The target is a SKP1-like protein from Trifolium, possibly a single domain of it.

Target sequence: MSERFADITKTISVDDVDTISVHKMNSKMLEMVLEYCKNVKHNSGLMTDVELKDWIAQFLDVDPKTLLDLLTSACYMKVDSLMKLTWSKIDGMIKGKTPEEISEIFGAADN

Starting nanobody (VHH) sequence, numbered sequentially: EVQLVESGGGLVQAGGSLRLSCVASGIITDFQPLAWYRQPPGNERDWVATIIGDFTDYADSVKGRFTVSRDNAKNTLYLQMNSLEPEDTATYYCWDFQRNIWGQGTLVTVSS

All structures and effects on binding described here are computed predictions, not measurements.

The first round makes the mutation I52V in the binder's CDR2, and predicted affinity stays about level. Ile52 lies against the target's Leu71, Cys75, Met83 and Trp87, whereas the shorter valine reaches only Leu71 and Cys75. Adjustments elsewhere, including a new contact between binder Tyr37 and target Ile102, may offset the loss. The starting design remains the parent sequence.

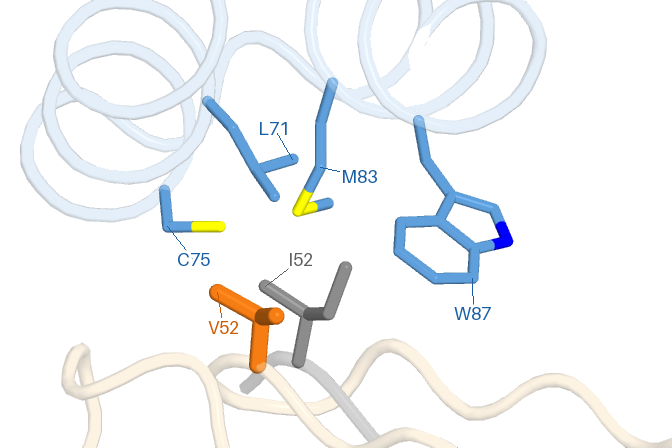
I52V, with the old side chain in gray, the new one in orange, and target Leu71, Cys75, Met83 and Trp87 in blue. Each close-up shows one of several predicted models, with close polar atoms joined by dashes; some don't hold up in repeat predictions, and the text doesn't count them.

With W95F in CDR3, predicted affinity rises sharply. The tryptophan touched target Ile94 and Ile102, and phenylalanine keeps only Ile102. However, binder Phe97 now reaches target Ile94 and Phe106, and binder Asn100 hydrogen-bonds to the backbone of target Ser103. The smaller ring probably lets the rest of the loop settle against these helical residues. This variant becomes the parent sequence.

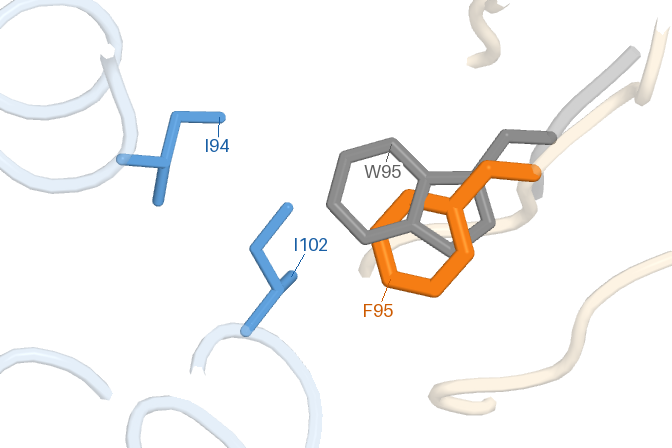
W95F beside target Ile94 and Ile102.

Pairing Q98L with N100S in CDR3 leaves predicted affinity essentially unchanged. Leu98 trades glutamine's hydrogen bond to target Thr72 for packing against target Lys24, Leu68 and Thr72. Ser100 keeps the bond to target Ser103 and adds contact with Phe106, while the binder's framework Trp102 gains hydrogen bonds to target Ser103 and the Pro99 backbone. The added contacts bring no clear net benefit, and neither mutation is kept.

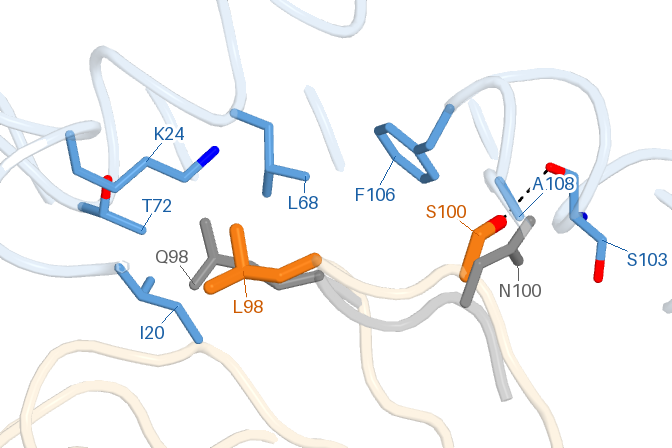
Q98L and N100S with target Lys24, Leu68, Thr72, Ser103 and Phe106.

The next round combines P33I in CDR1 with N100A in CDR3, and predicted affinity rises. Proline touched only target Leu71, but isoleucine spans Leu68, Leu71 and Thr72, a largely nonpolar patch suited to a branched hydrocarbon. Ala100 gives up asparagine's hydrogen bond and rests against target Ser103 and Phe106. Binder Trp102 again forms its hydrogen bonds, while binder Ile52 loses target Trp87. Either mutation could account for the gain, and both enter the parent sequence.

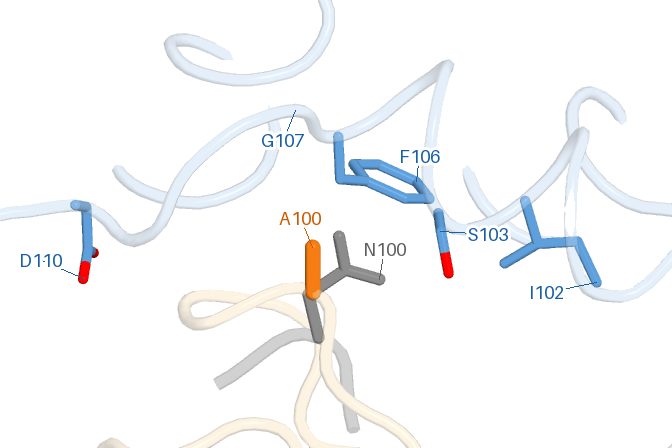
N100A near target Ile102, Ser103 and Phe106.

When Q32S in CDR1 is joined by D57E in CDR2, predicted affinity rises. Binder position 32 has no stable contact with the target before or after. Glu57 still lies against target Trp87 but lacks the hydrogen bond that aspartate made to it. The contacts do not explain the improvement. Both mutations are carried forward.

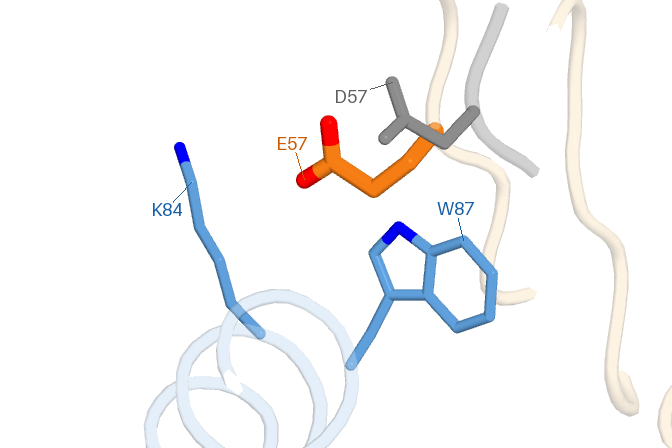
D57E beside target Lys84 and Trp87.

F97Y and Q98S come next, both in CDR3, and predicted affinity falls. Phe97 sits among the target's Leu68, Trp87, Ile90, Ile94 and Phe106. Tyrosine loses Ile90, perhaps because its hydroxyl is poorly suited to such nonpolar surroundings. Gln98 only grazed target Leu68 and Thr72, and serine grazes Leu68 alone. Binder Ile33 also loses target Thr72. The parent sequence stands.

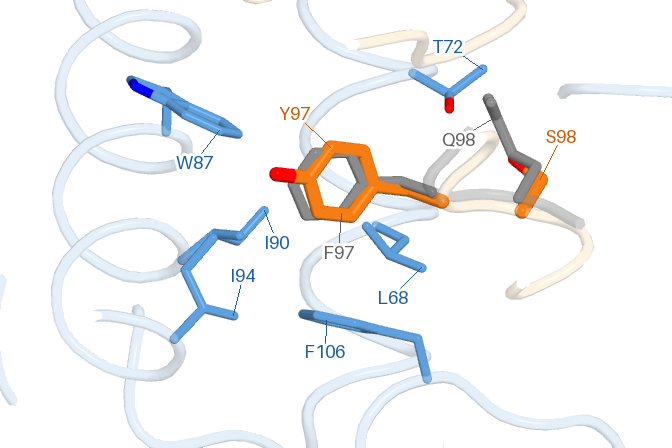
F97Y and Q98S among target Leu68, Thr72, Trp87, Ile90, Ile94 and Phe106.

Under the CDR3 pair F95V and F97N, predicted affinity falls steeply. The binder adopts a different pose, with Val95 against target Pro99 instead of Ile102. Asn97 leaves the hydrophobic cluster for target Pro99 and Ile102, making a backbone-to-backbone hydrogen bond with Ser103. Removing both rings apparently costs the loop its anchorage, and the pair is discarded.

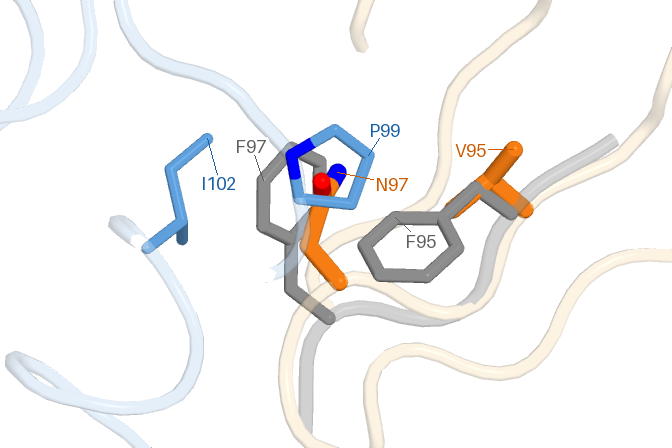
F95V and F97N near target Pro99 and Ile102, with the old binder laid onto the new pose.

Combining F55Q in CDR2 with Q98L in CDR3 makes predicted affinity fall. Phe55 covered target Met83, Lys84 and Trp87, whereas glutamine touches Cys75 and Met83. Leu98 meets target Leu68, and binder Asp54 gains a salt bridge to target Lys78, but binder Phe31 loses target Cys75. The lost aromatic packing may outweigh these gains, although this round does not separate the mutations. Neither is retained.

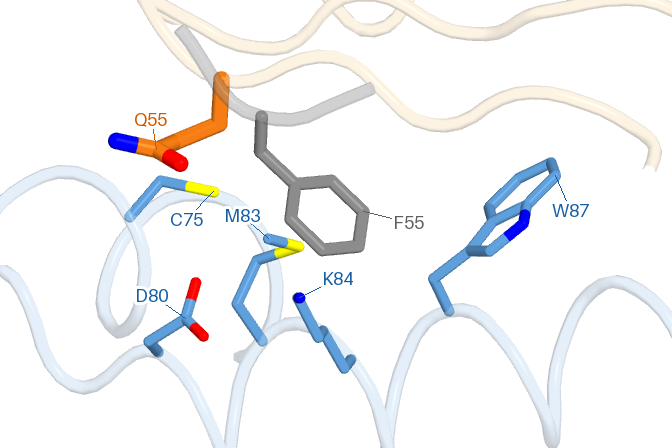
F55Q with target Cys75, Met83, Lys84 and Trp87.

With F31Y in CDR1 and F95A in CDR3, there is a large fall in predicted affinity. The ring at binder position 31 keeps target Tyr76 but exchanges Cys75 for Thr72. Ala95 loses target Ile102 and finds no lasting replacement. Binder Phe55 and Glu57 also lose target Trp87, and binder Phe97 loses target Leu68, suggesting that the interface loosens well beyond the mutated sites. The parent sequence is unchanged.

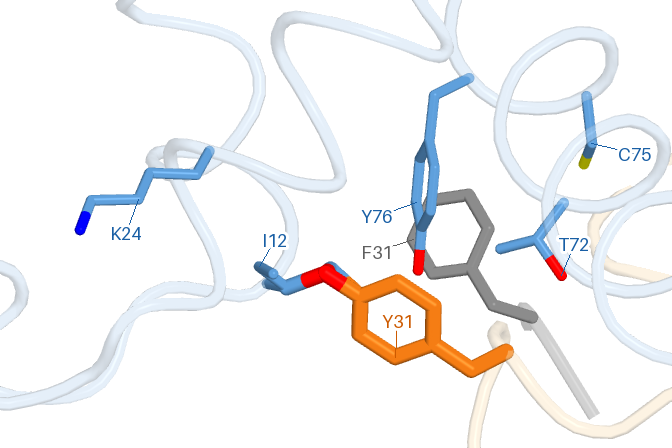
F31Y beside target Thr72, Cys75 and Tyr76.

The following round places T50W and I52T in CDR2, and predicted affinity falls. Thr50 touched only target Trp87, while tryptophan also reaches Leu71, Cys75 and Met83. Thr52 keeps target Cys75 but loses Leu71 and Thr72. The binder shifts, and its Phe55 leaves target Lys84 and Trp87. The bulky indole may win its contacts at its neighbors' expense. Both mutations are dropped.

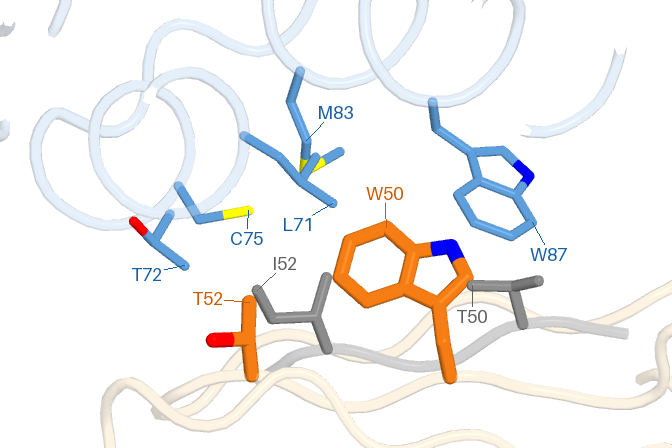
T50W and I52T with target Leu71, Thr72, Cys75, Met83 and Trp87.

For T50Q in CDR2 together with A100Q in CDR3, predicted affinity falls. The glutamines preserve the contacts with target Trp87 and Phe106, respectively. Yet binder Phe97 loses target Ile90, and binder Trp102 loses its hydrogen bonds to target Pro99 and Ser103. Longer side chains may hold these surfaces slightly apart. The parent sequence is kept.

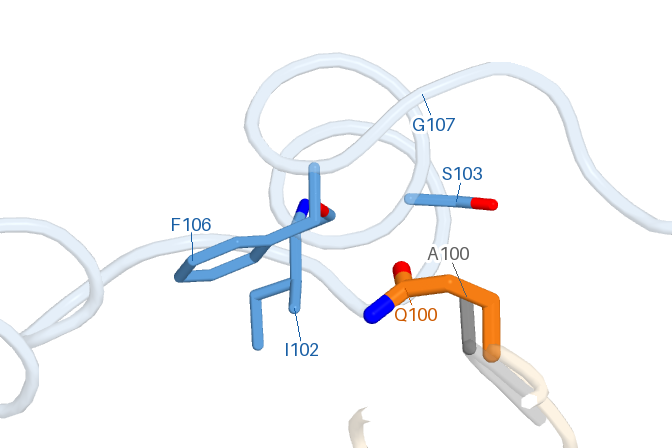
A100Q near target Ile102, Ser103 and Phe106.

When CDR3 receives F95V and F97L, predicted affinity falls sharply. Val95 has no persistent target contact, and Leu97 holds only target Trp87 and Ile94. Binder Ala100 loses target Phe106, and the hydrogen bonds from binder Trp102 disappear. Both replacements are hydrophobic, so ring size and shape seem to matter as well. Neither is adopted.

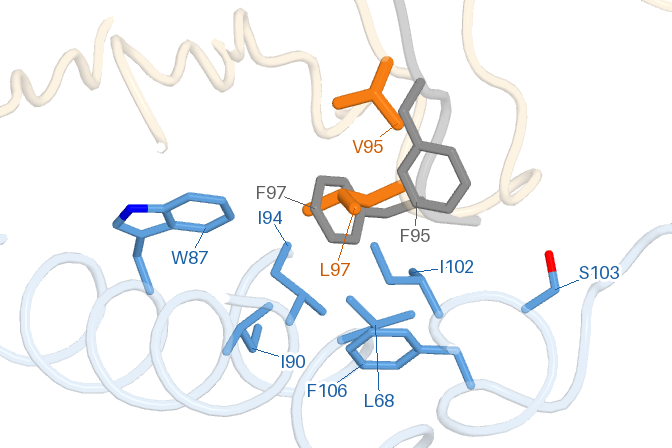
F95V and F97L among target Leu68, Trp87, Ile90, Ile94, Ile102 and Phe106.

Introducing F97D and Q98M into CDR3 brings a steep fall in predicted affinity. The binder can no longer be placed reliably, so its new contacts are unknown. A plausible cause is the cost of burying aspartate's charge in the nonpolar site that Phe97 filled, though Met98 may contribute. The variant is set aside.

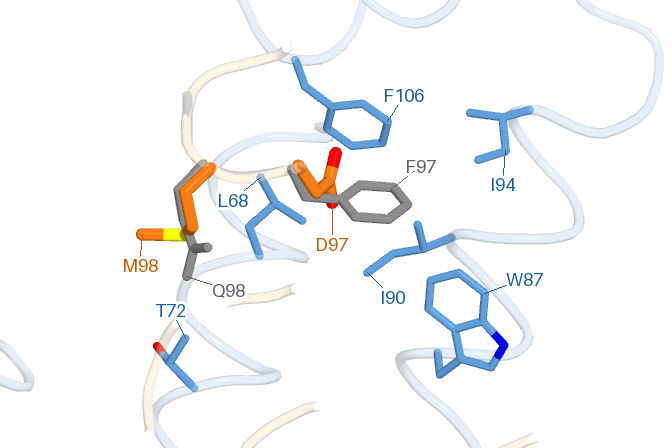
F97D and Q98M laid onto the earlier design's pose, with target Leu68, Thr72, Trp87, Ile90, Ile94 and Phe106.

I52M in CDR2 is then paired with F97N in CDR3, and predicted affinity falls far below that of the parent sequence. No dependable pose emerges. Both variants carrying Asn97 have fared badly, consistent with a small polar amide being a poor substitute for the ring, although each has a second mutation. This pair is not kept.

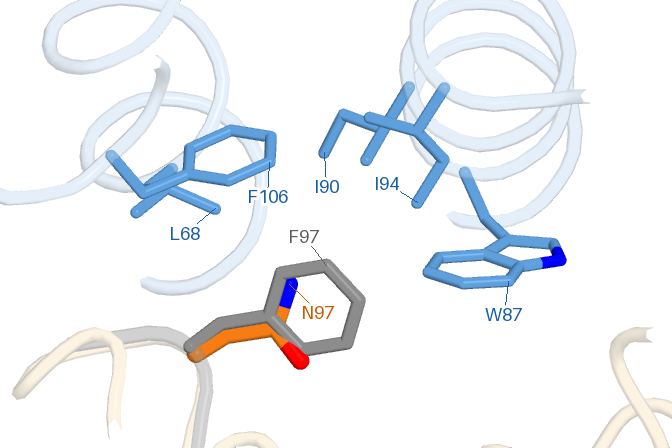
F97N laid onto the earlier design's pose, with target Leu68, Trp87, Ile90, Ile94 and Phe106.

With T50I in CDR2 and F97L in CDR3, predicted affinity falls heavily. Ile50 touches target Trp87 as threonine did, but Leu97 retains only target Leu68. The pose shifts, separating binder Phe31, Arg45 and Ile52 from target Cys75, Pro99 and Thr72, respectively. Leucine may again underfill the site, though its effect is not isolated. The parent sequence stays.

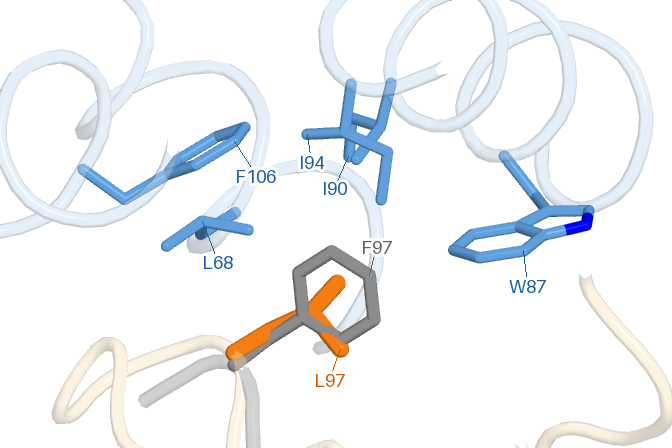
F97L among target Leu68, Trp87, Ile90, Ile94 and Phe106.

The single CDR2 mutation F55I makes predicted affinity fall. Like glutamine earlier, isoleucine touches target Cys75 and Met83 while losing Lys84 and Trp87, and binder Phe31 again loses target Cys75. Since polar and aliphatic replacements behave alike, the reach of the flat ring is probably what counts. Phe55 is retained.

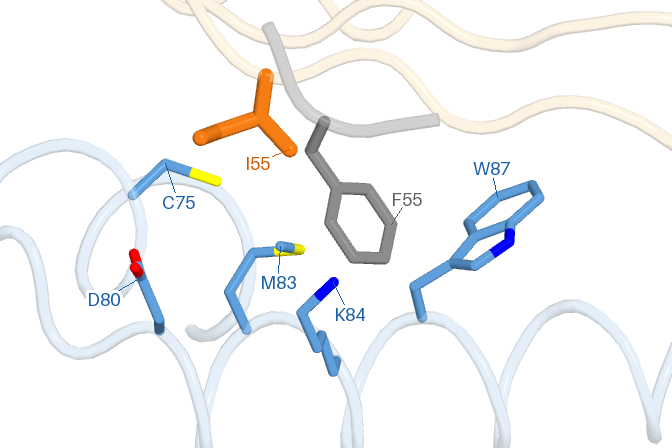
F55I with target Cys75, Met83, Lys84 and Trp87.

When F97I is made alone in CDR3, predicted affinity falls sharply. Isoleucine keeps target Leu68 and Trp87 but misses Ile90, Ile94 and Phe106. Binder Phe31, Ile52 and Ala100 lose contacts too. This round isolates position 97 and suggests that its ring supports packing across all the CDRs. The mutation is rejected.

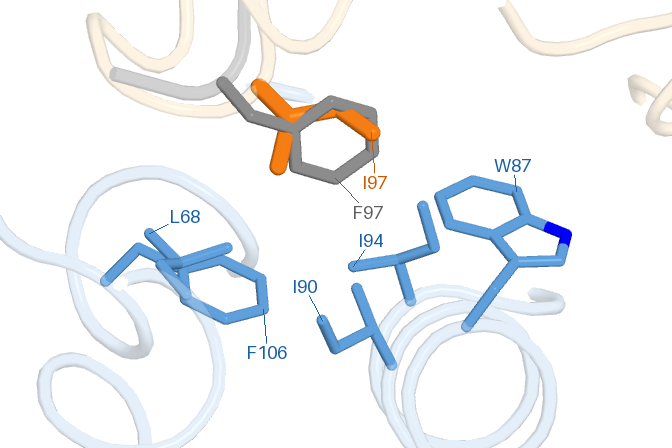
F97I among target Leu68, Trp87, Ile90, Ile94 and Phe106.

Another round combines I33E in CDR1 with I52R in CDR2, and predicted affinity falls steeply. Between them, the isoleucines covered target Leu68, Leu71, Thr72 and Cys75. The variant has no reliable pose, plausibly because this surface offers charged groups little compensation for shedding water. Neither mutation is carried forward.

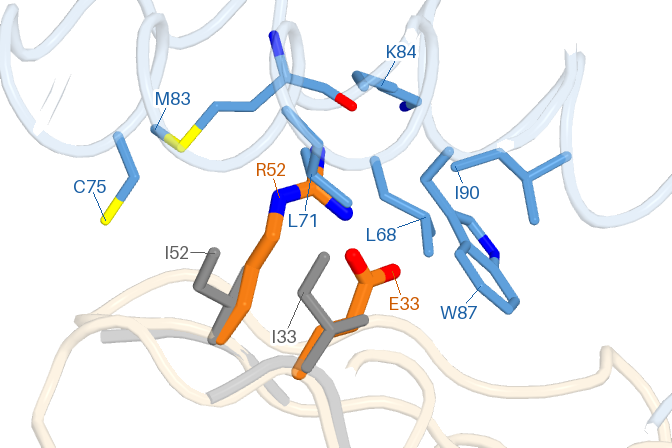
I33E and I52R laid onto the earlier design's pose, with target Leu68, Leu71, Cys75, Met83 and Trp87.

The best design overall carries Q32S, P33I, D57E, W95F and N100A. Its predicted affinity is far above that of the start, and its interface is modelled with confidence.

Final sequence: EVQLVESGGGLVQAGGSLRLSCVASGIITDFSILAWYRQPPGNERDWVATIIGDFTEYADSVKGRFTVSRDNAKNTLYLQMNSLEPEDTATYYCFDFQRAIWGQGTLVTVSS

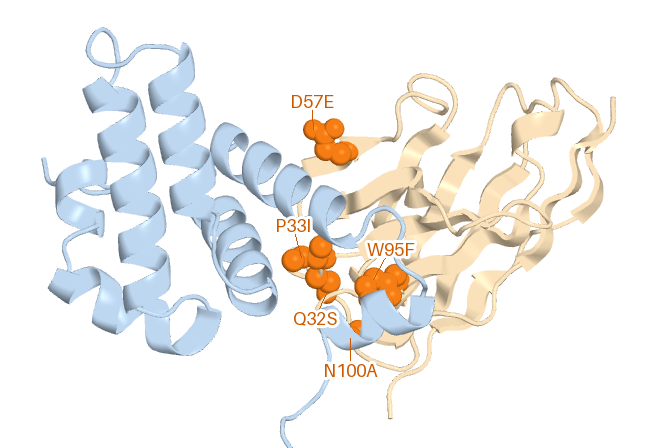
The whole final complex, with the target in pale blue, the binder in pale orange, and side chains that differ from the start as orange spheres.

The predictions favor a binder that covers this target's nonpolar helical surface with closely fitted hydrophobic side chains. Binder Phe97 is central, contacting target Leu68, Trp87, Ile90, Ile94 and Phe106, and every variant replacing it fares worse. At binder position 95, against target Ile102, phenylalanine is preferred to tryptophan, while valine and alanine appear only in unfavorable pairs. Binder position 55 favors a phenyl ring spanning target Met83, Lys84 and Trp87.

Around these rings, the predictions favor aliphatic residues at binder positions 33 and 52, facing the target helix from Leu68 to Cys75, with valine about as good as isoleucine at 52. The best design also keeps binder Phe31 against target Cys75 and Tyr76, small side chains at 50 and 100, and hydrogen bonds from binder Trp102 to target Pro99 and Ser103. Its Ser32 and Glu57 help as a pair, for reasons the contacts leave open.

The changes to avoid, judged mostly from paired mutations, are charged or polar groups at binder positions 33, 52 and 97, added bulk at 50, and loss of the rings at 55, 95 and 97.